Designing a minibinder against cytidine deaminase

The target is cytidine deaminase: MQSLKVVEFDKLDTTIQELLREATKAREFAYCPYSNFSVGACLQCEDGTLYRGCNVENAAYPAGICAERTAFVKAISEGKSKFKSLAVIANQEKFITPPCGICRQFMSEFDDITVYLAKPTLESATVLKLSELLPFQFQLNSDFTF

The starting binder is: GHHHEEEMEEQLEEMMEKFEEKMEAWLDHLEWLLRELYEQEGDGMSPEEFEEILAAEKEQYKMDFLMLMAFQIMRFLRKFQ

Predicted complex (target, then binder):
Amino acid sequence: MQSLKVVEFDKLDTTIQELLREATKAREFAYCPYSNFSVGACLQCEDGTLYRGCNVENAAYPAGICAERTAFVKAISEGKSKFKSLAVIANQEKFITPPCGICRQFMSEFDDITVYLAKPTLESATVLKLSELLPFQFQLNSDFTF
Amino acid sequence: GHHHEEEMEEQLEEMMEKFEEKMEAWLDHLEWLLRELYEQEGDGMSPEEFEEILAAEKEQYKMDFLMLMAFQIMRFLRKFQ
């Protein structure tokens, strides 16, 4: 069974350290009155530009948006189309929570970015490619061709 | 013609089988991922607490999948209208 890749914070590139710190800051703006589960994200575009995002819950679950998607839609709506890395920080100090299924599917539409998952304490990060997070994404040609 | 309806039913059945396989793969992968995260980064969390989180995450993940599946089915059915 394959082990997850875990990297100590001090051994991460300084750019990734910044990405994780920005995701931590983004978490404080979350709107999560229903779960009290705040999430922050920070997306690094290929040109180096950073976009922070936080989750925004809705009483009707499908109307809410995750932190990861918030960062992506901000970047895309400013004309970015090439992405490199994503940091995700959740309000859980005992455990690392990965992106939800909707966010994984959303992100799979774009580049196979590197995802950094960490606790708010920023002691280490679990490093994954997006393709490792969603093994069988929904795809137009494989799901709809008839 | 009536062969459109038979073709639709056959394709829908095939889609549903593929969706079931995909959902099982999603849930299996999520469980593997969460157990690995617990093993490596779950300091201070009891096994009982983890199992509660795992169950809740699997349920949410299944709901995410079913919502995506429903939209895919609606797109397919629109093709036959």

All structures and binding effects here are model predictions, and experiments might show something different.

Problem. Can the binder variant E36Q/E49S out-bind the starting design, our first reference?

Solution. No, it is predicted to fall short. In the binder's first helix, Q36 touches target L4 just as E36 did. In the second, S49 gives up the salt bridge from E49 to target K94, the likelier cause of the decline.

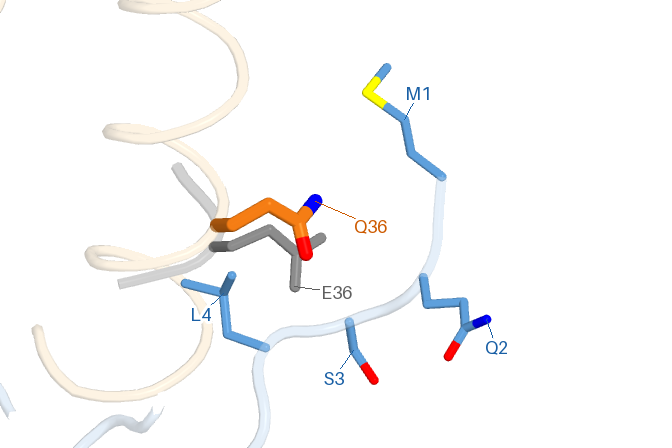
E36Q near target M1, Q2, S3 and L4, with the old side chain gray, the new one orange and target residues blue. The close-ups each come from a single predicted structure, whose polar contacts are dashed; only those that persist from model to model count as bonds in the text.

Problem. Is there any binding benefit from K18R?

Solution. Yes, a predicted benefit. In the first helix, K18 only grazes target S142, whereas R18 hydrogen-bonds to the backbone of target S142 and T145. Binder E14 and M15 also gain contact with target F146. Arginine's branched tip probably helps secure the target's tail. This variant becomes the reference.

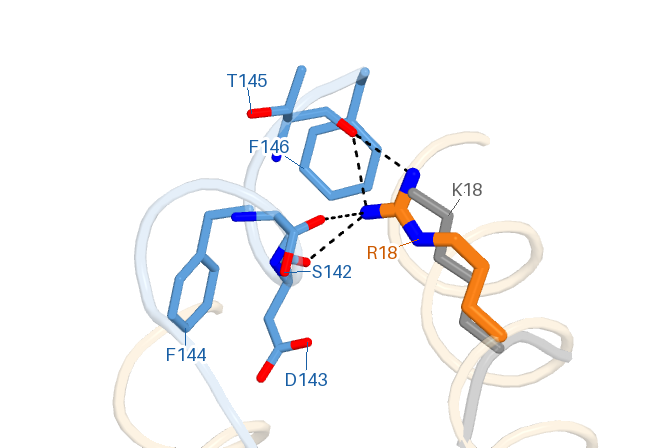
K18R beside target residues S142 to F146.

Problem. Sort I53L/D64H/M69Q/R75K into one of three bins: stronger binder, weaker binder or no change.

Solution. A much weaker binder in the prediction, with no reliable placement on the target. Among these second-helix residues, D64 had hydrogen-bonded to target Y61 and the G101 backbone, M69 and R75 had met target F138, L140 and F144, and I53 had brushed target F95. No single mutation can be blamed.

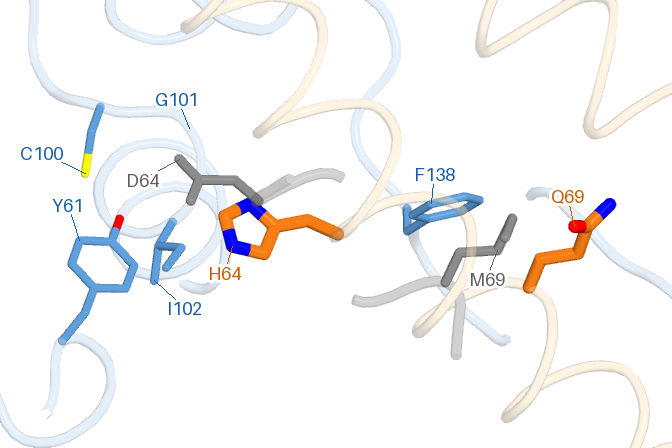
D64H and M69Q with target Y61, G101, I102 and F138.

Problem. Is K22R/E49F a stronger or weaker binder than the reference?

Solution. Far weaker, as modelled. R22 keeps the salt bridge to target D143 but loses lysine's hydrogen bond to the target Q137 backbone. F49 forfeits the bridge to target K94 and finds no replacement. Either loss could matter.

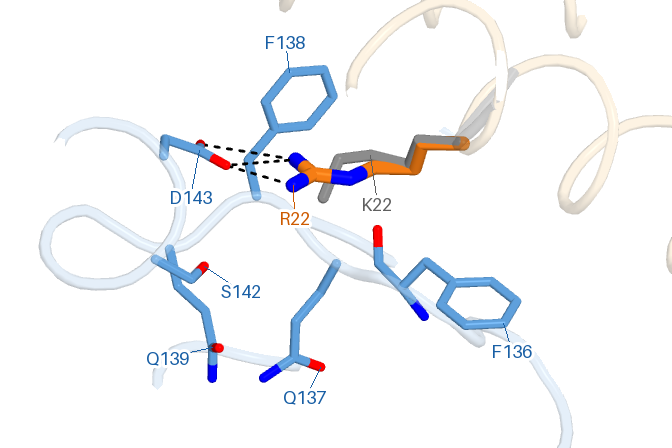
K22R with target F136, Q137, F138 and D143.

Problem. Can Q40D/E41I bind more tightly than the reference?

Solution. No, its predicted binding is weaker. At the end of the first helix, the shorter D40 still touches target V6 but loses the hydrogen bond to the target L4 backbone. I41 stays against target I96 but cannot hydrogen-bond to target S124. This edge seems to suit longer polar side chains.

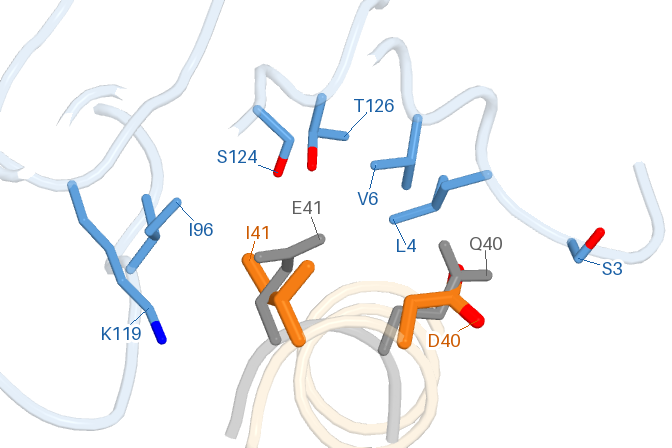
Q40D and E41I with target L4, V6, I96 and S124.

Problem. Does M15F bring any binding benefit?

Solution. None. It is a large predicted liability, and the binder has no convincing docked position. In the first helix, M15 lies against target F144 and F146. A rigid ring may not fit where flexible methionine does.

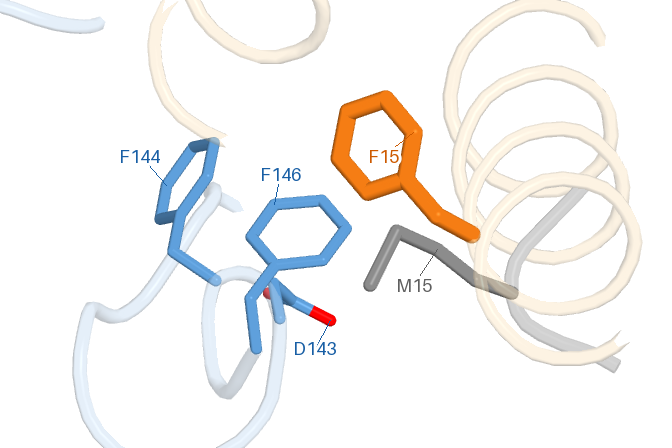
M15F with target D143, F144 and F146.

Problem. Where does Y38M/Y61R belong: stronger binder, weaker binder or no change?

Solution. It is a much weaker binder by prediction, and its placement is uncertain. Binder Y38 had touched target F95, while binder Y61 had met target G101 and hydrogen-bonded to target R104. A new positive charge beside R104 could be repelled, though neither mutation is isolated.

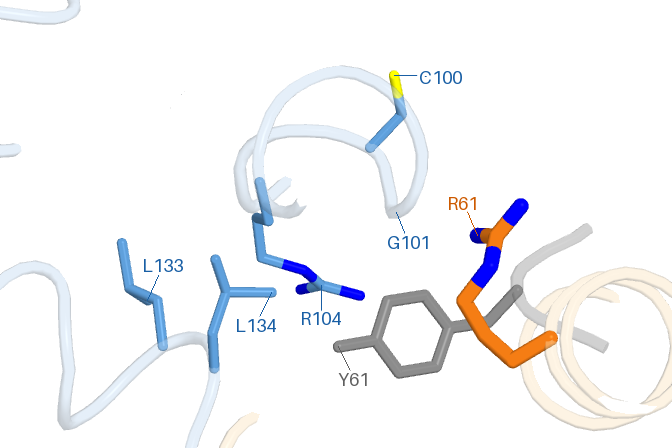
Binder Y61R with target C100, G101 and R104.

Problem. Does A25S/D64E bind more strongly or more weakly than the reference?

Solution. More weakly, according to the prediction. S25 keeps alanine's contact with target F136. E64 retains the hydrogen bond to the target G101 backbone but loses the one to target Y61, and binder L68 slips off target I102. The longer acid may fit this spot poorly.

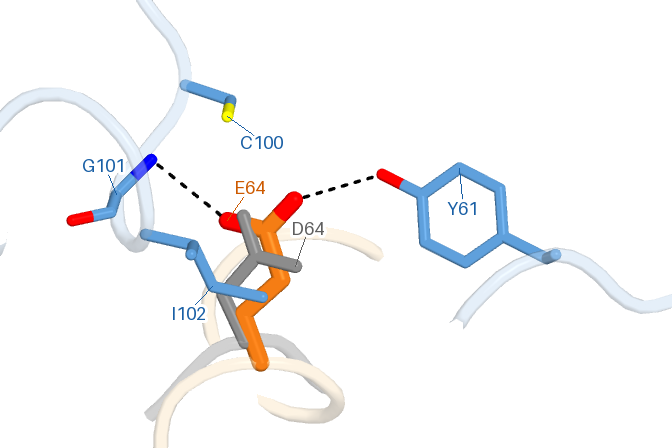
D64E with target Y61, C100, G101 and I102.

Problem. Can L30E/E41Q out-bind the reference?

Solution. Yes, by a wide predicted margin. Midway along the first helix, L30 hardly reaches target R104, but E30 forms a salt bridge with it. Q41 keeps its hydrogen bond to target S124 and adds one to target T126. Both charge pairing and the amide's ability to donate hydrogen bonds may contribute. The pair is carried forward in the new reference.

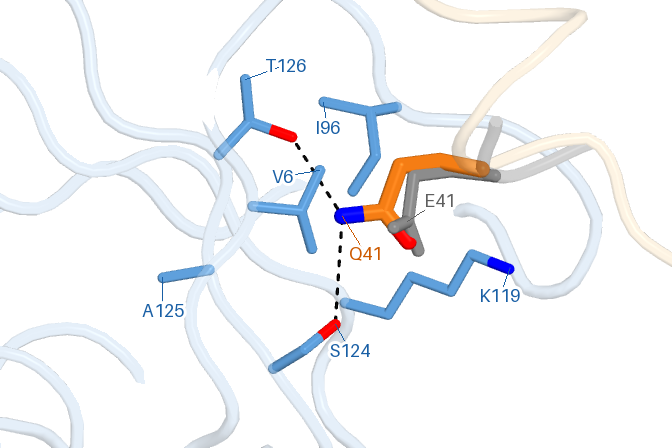
E41Q with target I96, K119, S124 and T126.

Problem. Is any binding gained with L34V?

Solution. No benefit and no harm are predicted. The smaller valine lets go of target P98 but stays against target F95, which appears to be enough at this first-helix position. The reference is unchanged.

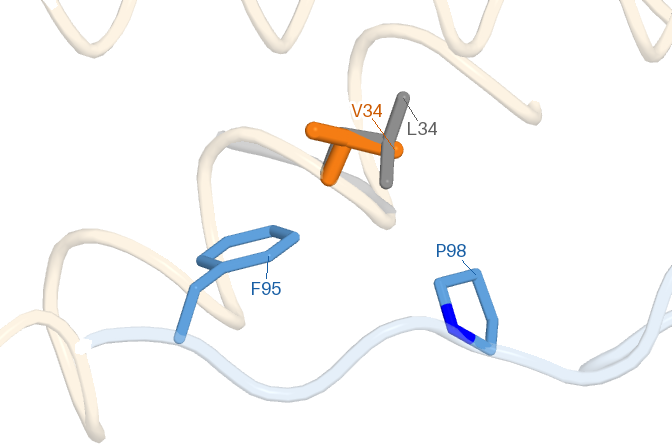
L34V with target F95 and P98.

Problem. Classify binder Y61M as stronger, weaker or unchanged in binding.

Solution. Essentially unchanged, as computed. Methionine keeps the contact with target G101 but drops tyrosine's contact and hydrogen bond with target R104. Binder W26 newly reaches target G101 and P135, perhaps compensating. The mutation is not adopted here.

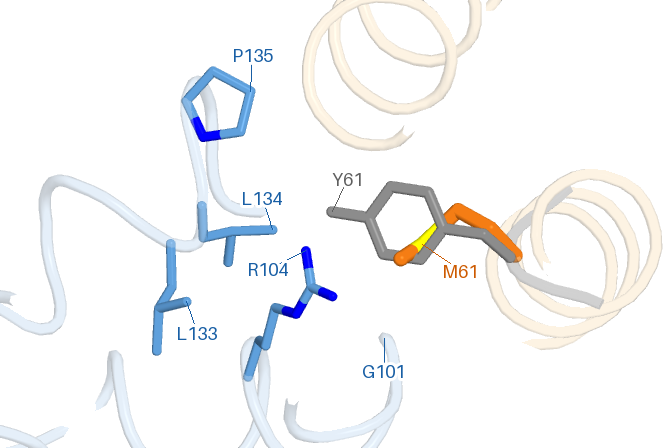
Binder Y61M with target G101, R104 and P135.

Problem. Is H29Y a stronger or weaker binder than the reference?

Solution. Much weaker in the model. Like histidine, Y29 hydrogen-bonds to the target E132 backbone and touches target L133 and P135, so local contacts do not explain the drop. Farther off, binder M69, R75 and F76 lose contacts with target F138 or F144, suggesting that the larger ring shifts the binder.

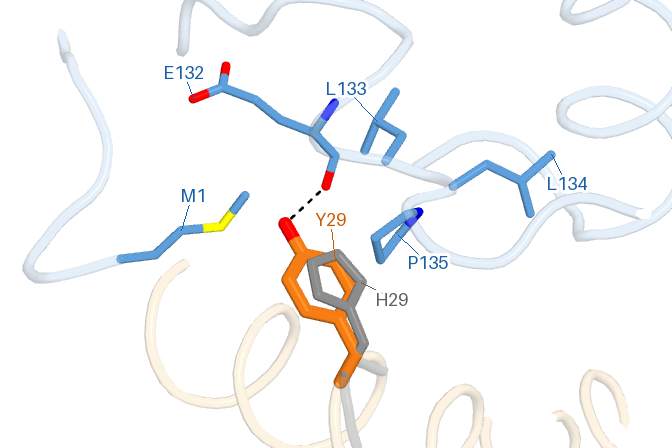
H29Y with target E132, L133 and P135.

Problem. Can F19N/E57S outdo the reference?

Solution. No, it is expected to bind less well. In the first helix, F19 rests against target F138 and D143, while the small, polar N19 only skims F138. S57 gives up just a faint contact with target T97, so the lost aromatic packing is the likelier cause.

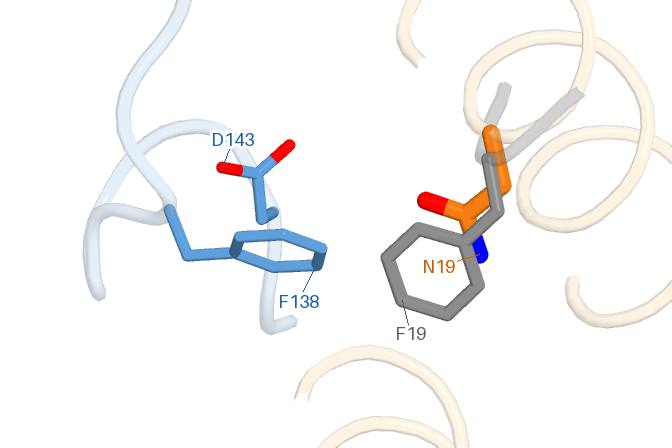
F19N with target F138 and D143.

Problem. Does binding benefit from R18K/E36Q/Q41E/M45L?

Solution. No, the set is a predicted liability. K18 loses the hydrogen bonds to the target S142 and T145 backbone, and E41 loses the one to target T126. Q36 still meets target L4, and L45, in the binder's loop, still meets target K94 and F95. The two reversions probably account for the decline.

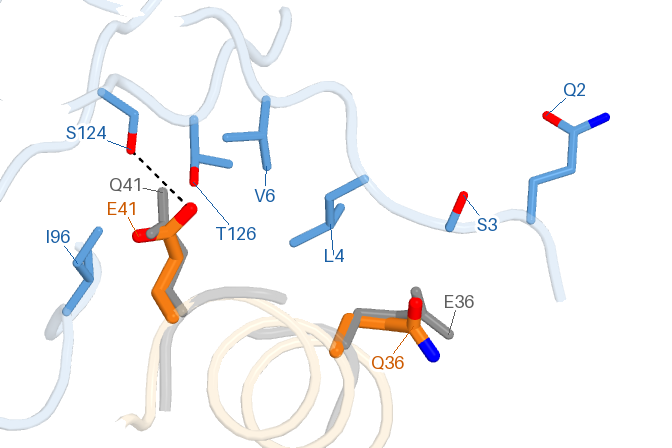
Q41E and E36Q with target L4, I96, S124 and T126.

Problem. Sort W26N/Q72R as a stronger binder, a weaker binder or no change.

Solution. A far weaker binder, by prediction. N26 preserves the hydrogen bond to the target F136 backbone but lacks tryptophan's broad contact with target L134 and F138. On the second helix, R72 also leaves F138, keeping only target F144. Both mutations uncover the same aromatic ring, which may explain the large drop.

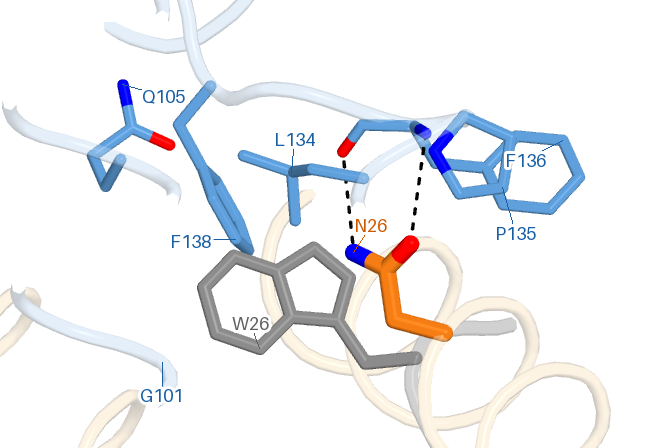
W26N with target L134, P135, F136 and F138.

Problem. Is Y38M/D64Y stronger or weaker than the reference?

Solution. Its computed binding is much weaker. M38 maintains contact with target F95. Y64 touches target I102 but loses aspartate's hydrogen bond to the target G101 backbone. A bulky ring is probably a poor substitute for a compact acid here.

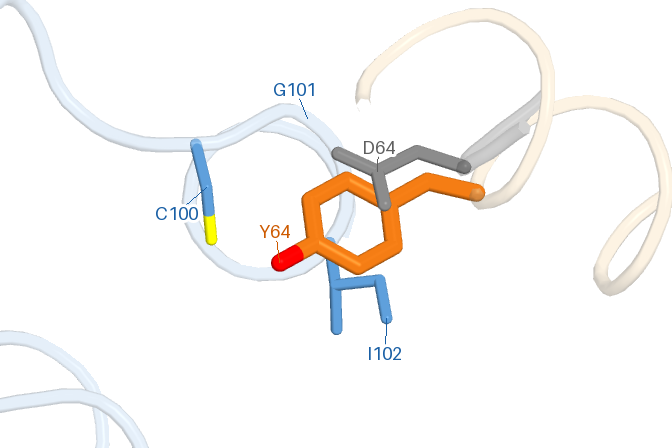
D64Y with target C100, G101 and I102.

Problem. Can E36Y/Q72R bind better than the reference?

Solution. No, it falls far short in the prediction. Y36 keeps the contact with target L4, but R72 again loses target F138, and binder R18 loses its hydrogen bonds to the target's tail. Suspicion falls on Q72R, shared by two poor variants, though it is never tested alone.

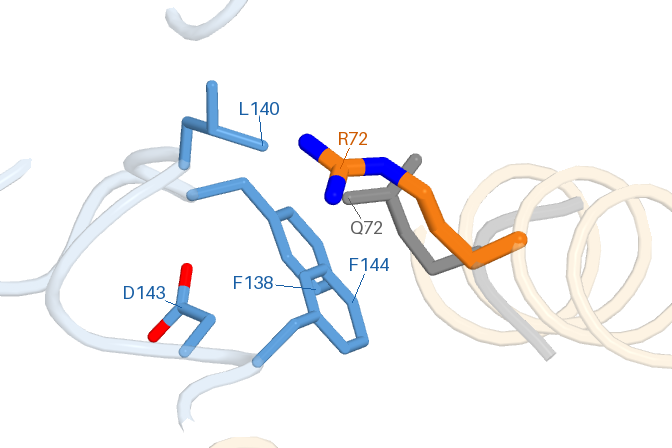
Q72R with target F138, L140, D143 and F144.

Problem. Is there a binding benefit from L34F/D64N/L68I/M69L?

Solution. None, and the predicted cost is large. F34 still meets target F95 and P98, but N64 loses the hydrogen bond to the target G101 backbone. I68 no longer reaches target I102, Q105 or F138, and L69 also leaves F138. Side-chain shape seems to matter here as well as hydrophobicity.

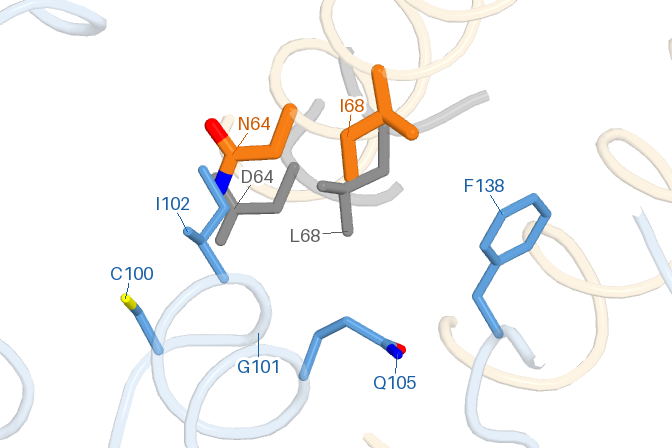
L68I and D64N with target G101, I102, Q105 and F138.

Problem. Which bin fits H29T/L34V/Y61M/M63Q: stronger binder, weaker binder or no change?

Solution. Stronger binder, as predicted. T29 gives up the hydrogen bond to the target E132 backbone but stays against target L133 and P135. V34 and M61 keep target F95 and G101 respectively, and binder W26 gains target G101 and P135. Position 63 makes no lasting contact before or after. Since L34V and Y61M were each neutral, the gain may come from H29T, M63Q or the combination, and the contacts do not settle which. All four are kept.

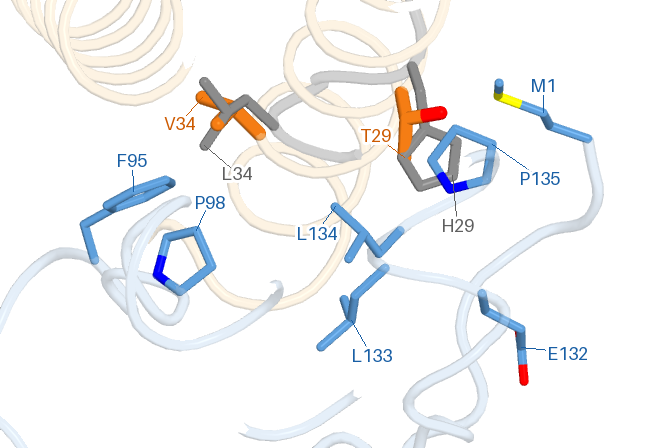
H29T and L34V with target F95, P98, L133 and P135.

The best design carries K18R/H29T/L30E/L34V/E41Q/Y61M/M63Q. It has a confidently modelled interface and is predicted to bind far better than the start.

Its sequence is: GHHHEEEMEEQLEEMMERFEEKMEAWLDTEEWLVRELYEQQGDGMSPEEFEEILAAEKEQMKQDFLMLMAFQIMRFLRKFQ

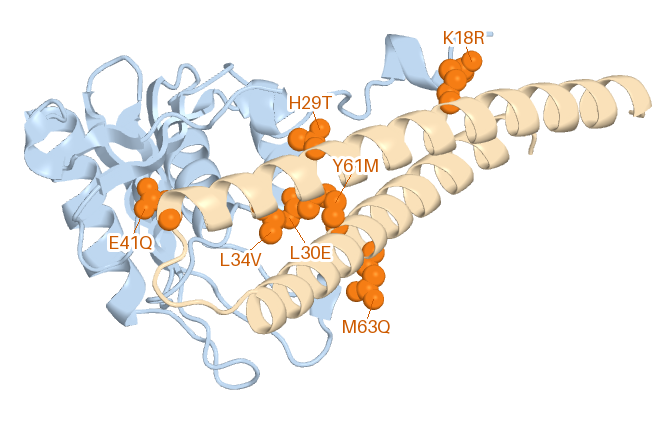
The final complex, with the target pale blue, the binder pale orange and side chains that differ from the start as orange spheres.

What does this target want from a binder? The predictions favor close coverage of target F138 by aromatic F19, W26 and F65, nonpolar L68 and M69, and neutral Q72. They favor flexible M15 against target F144 and F146, and nonpolar L33, L37 and leucine or valine at binder position 34 across the patch formed by target L4, F95 and P98.

Around these patches, they favor well-matched polar groups: binder R18 for the backbone of the target's tail, K22 for target D143, E30 for target R104, Q41 for target S124 and T126, E49 for target K94, and D64 for the target G101 backbone. Of these, only R18 is tested on its own. Binder position 61 accepts tyrosine or methionine, and position 29 accommodates histidine or threonine.

The predictions argue against phenylalanine at binder position 15 and tyrosine at 29. With less certainty, because the mutations come in groups, they also disfavor replacing D64 or E49, putting arginine at 61 or 72, and stripping packing away from target F138.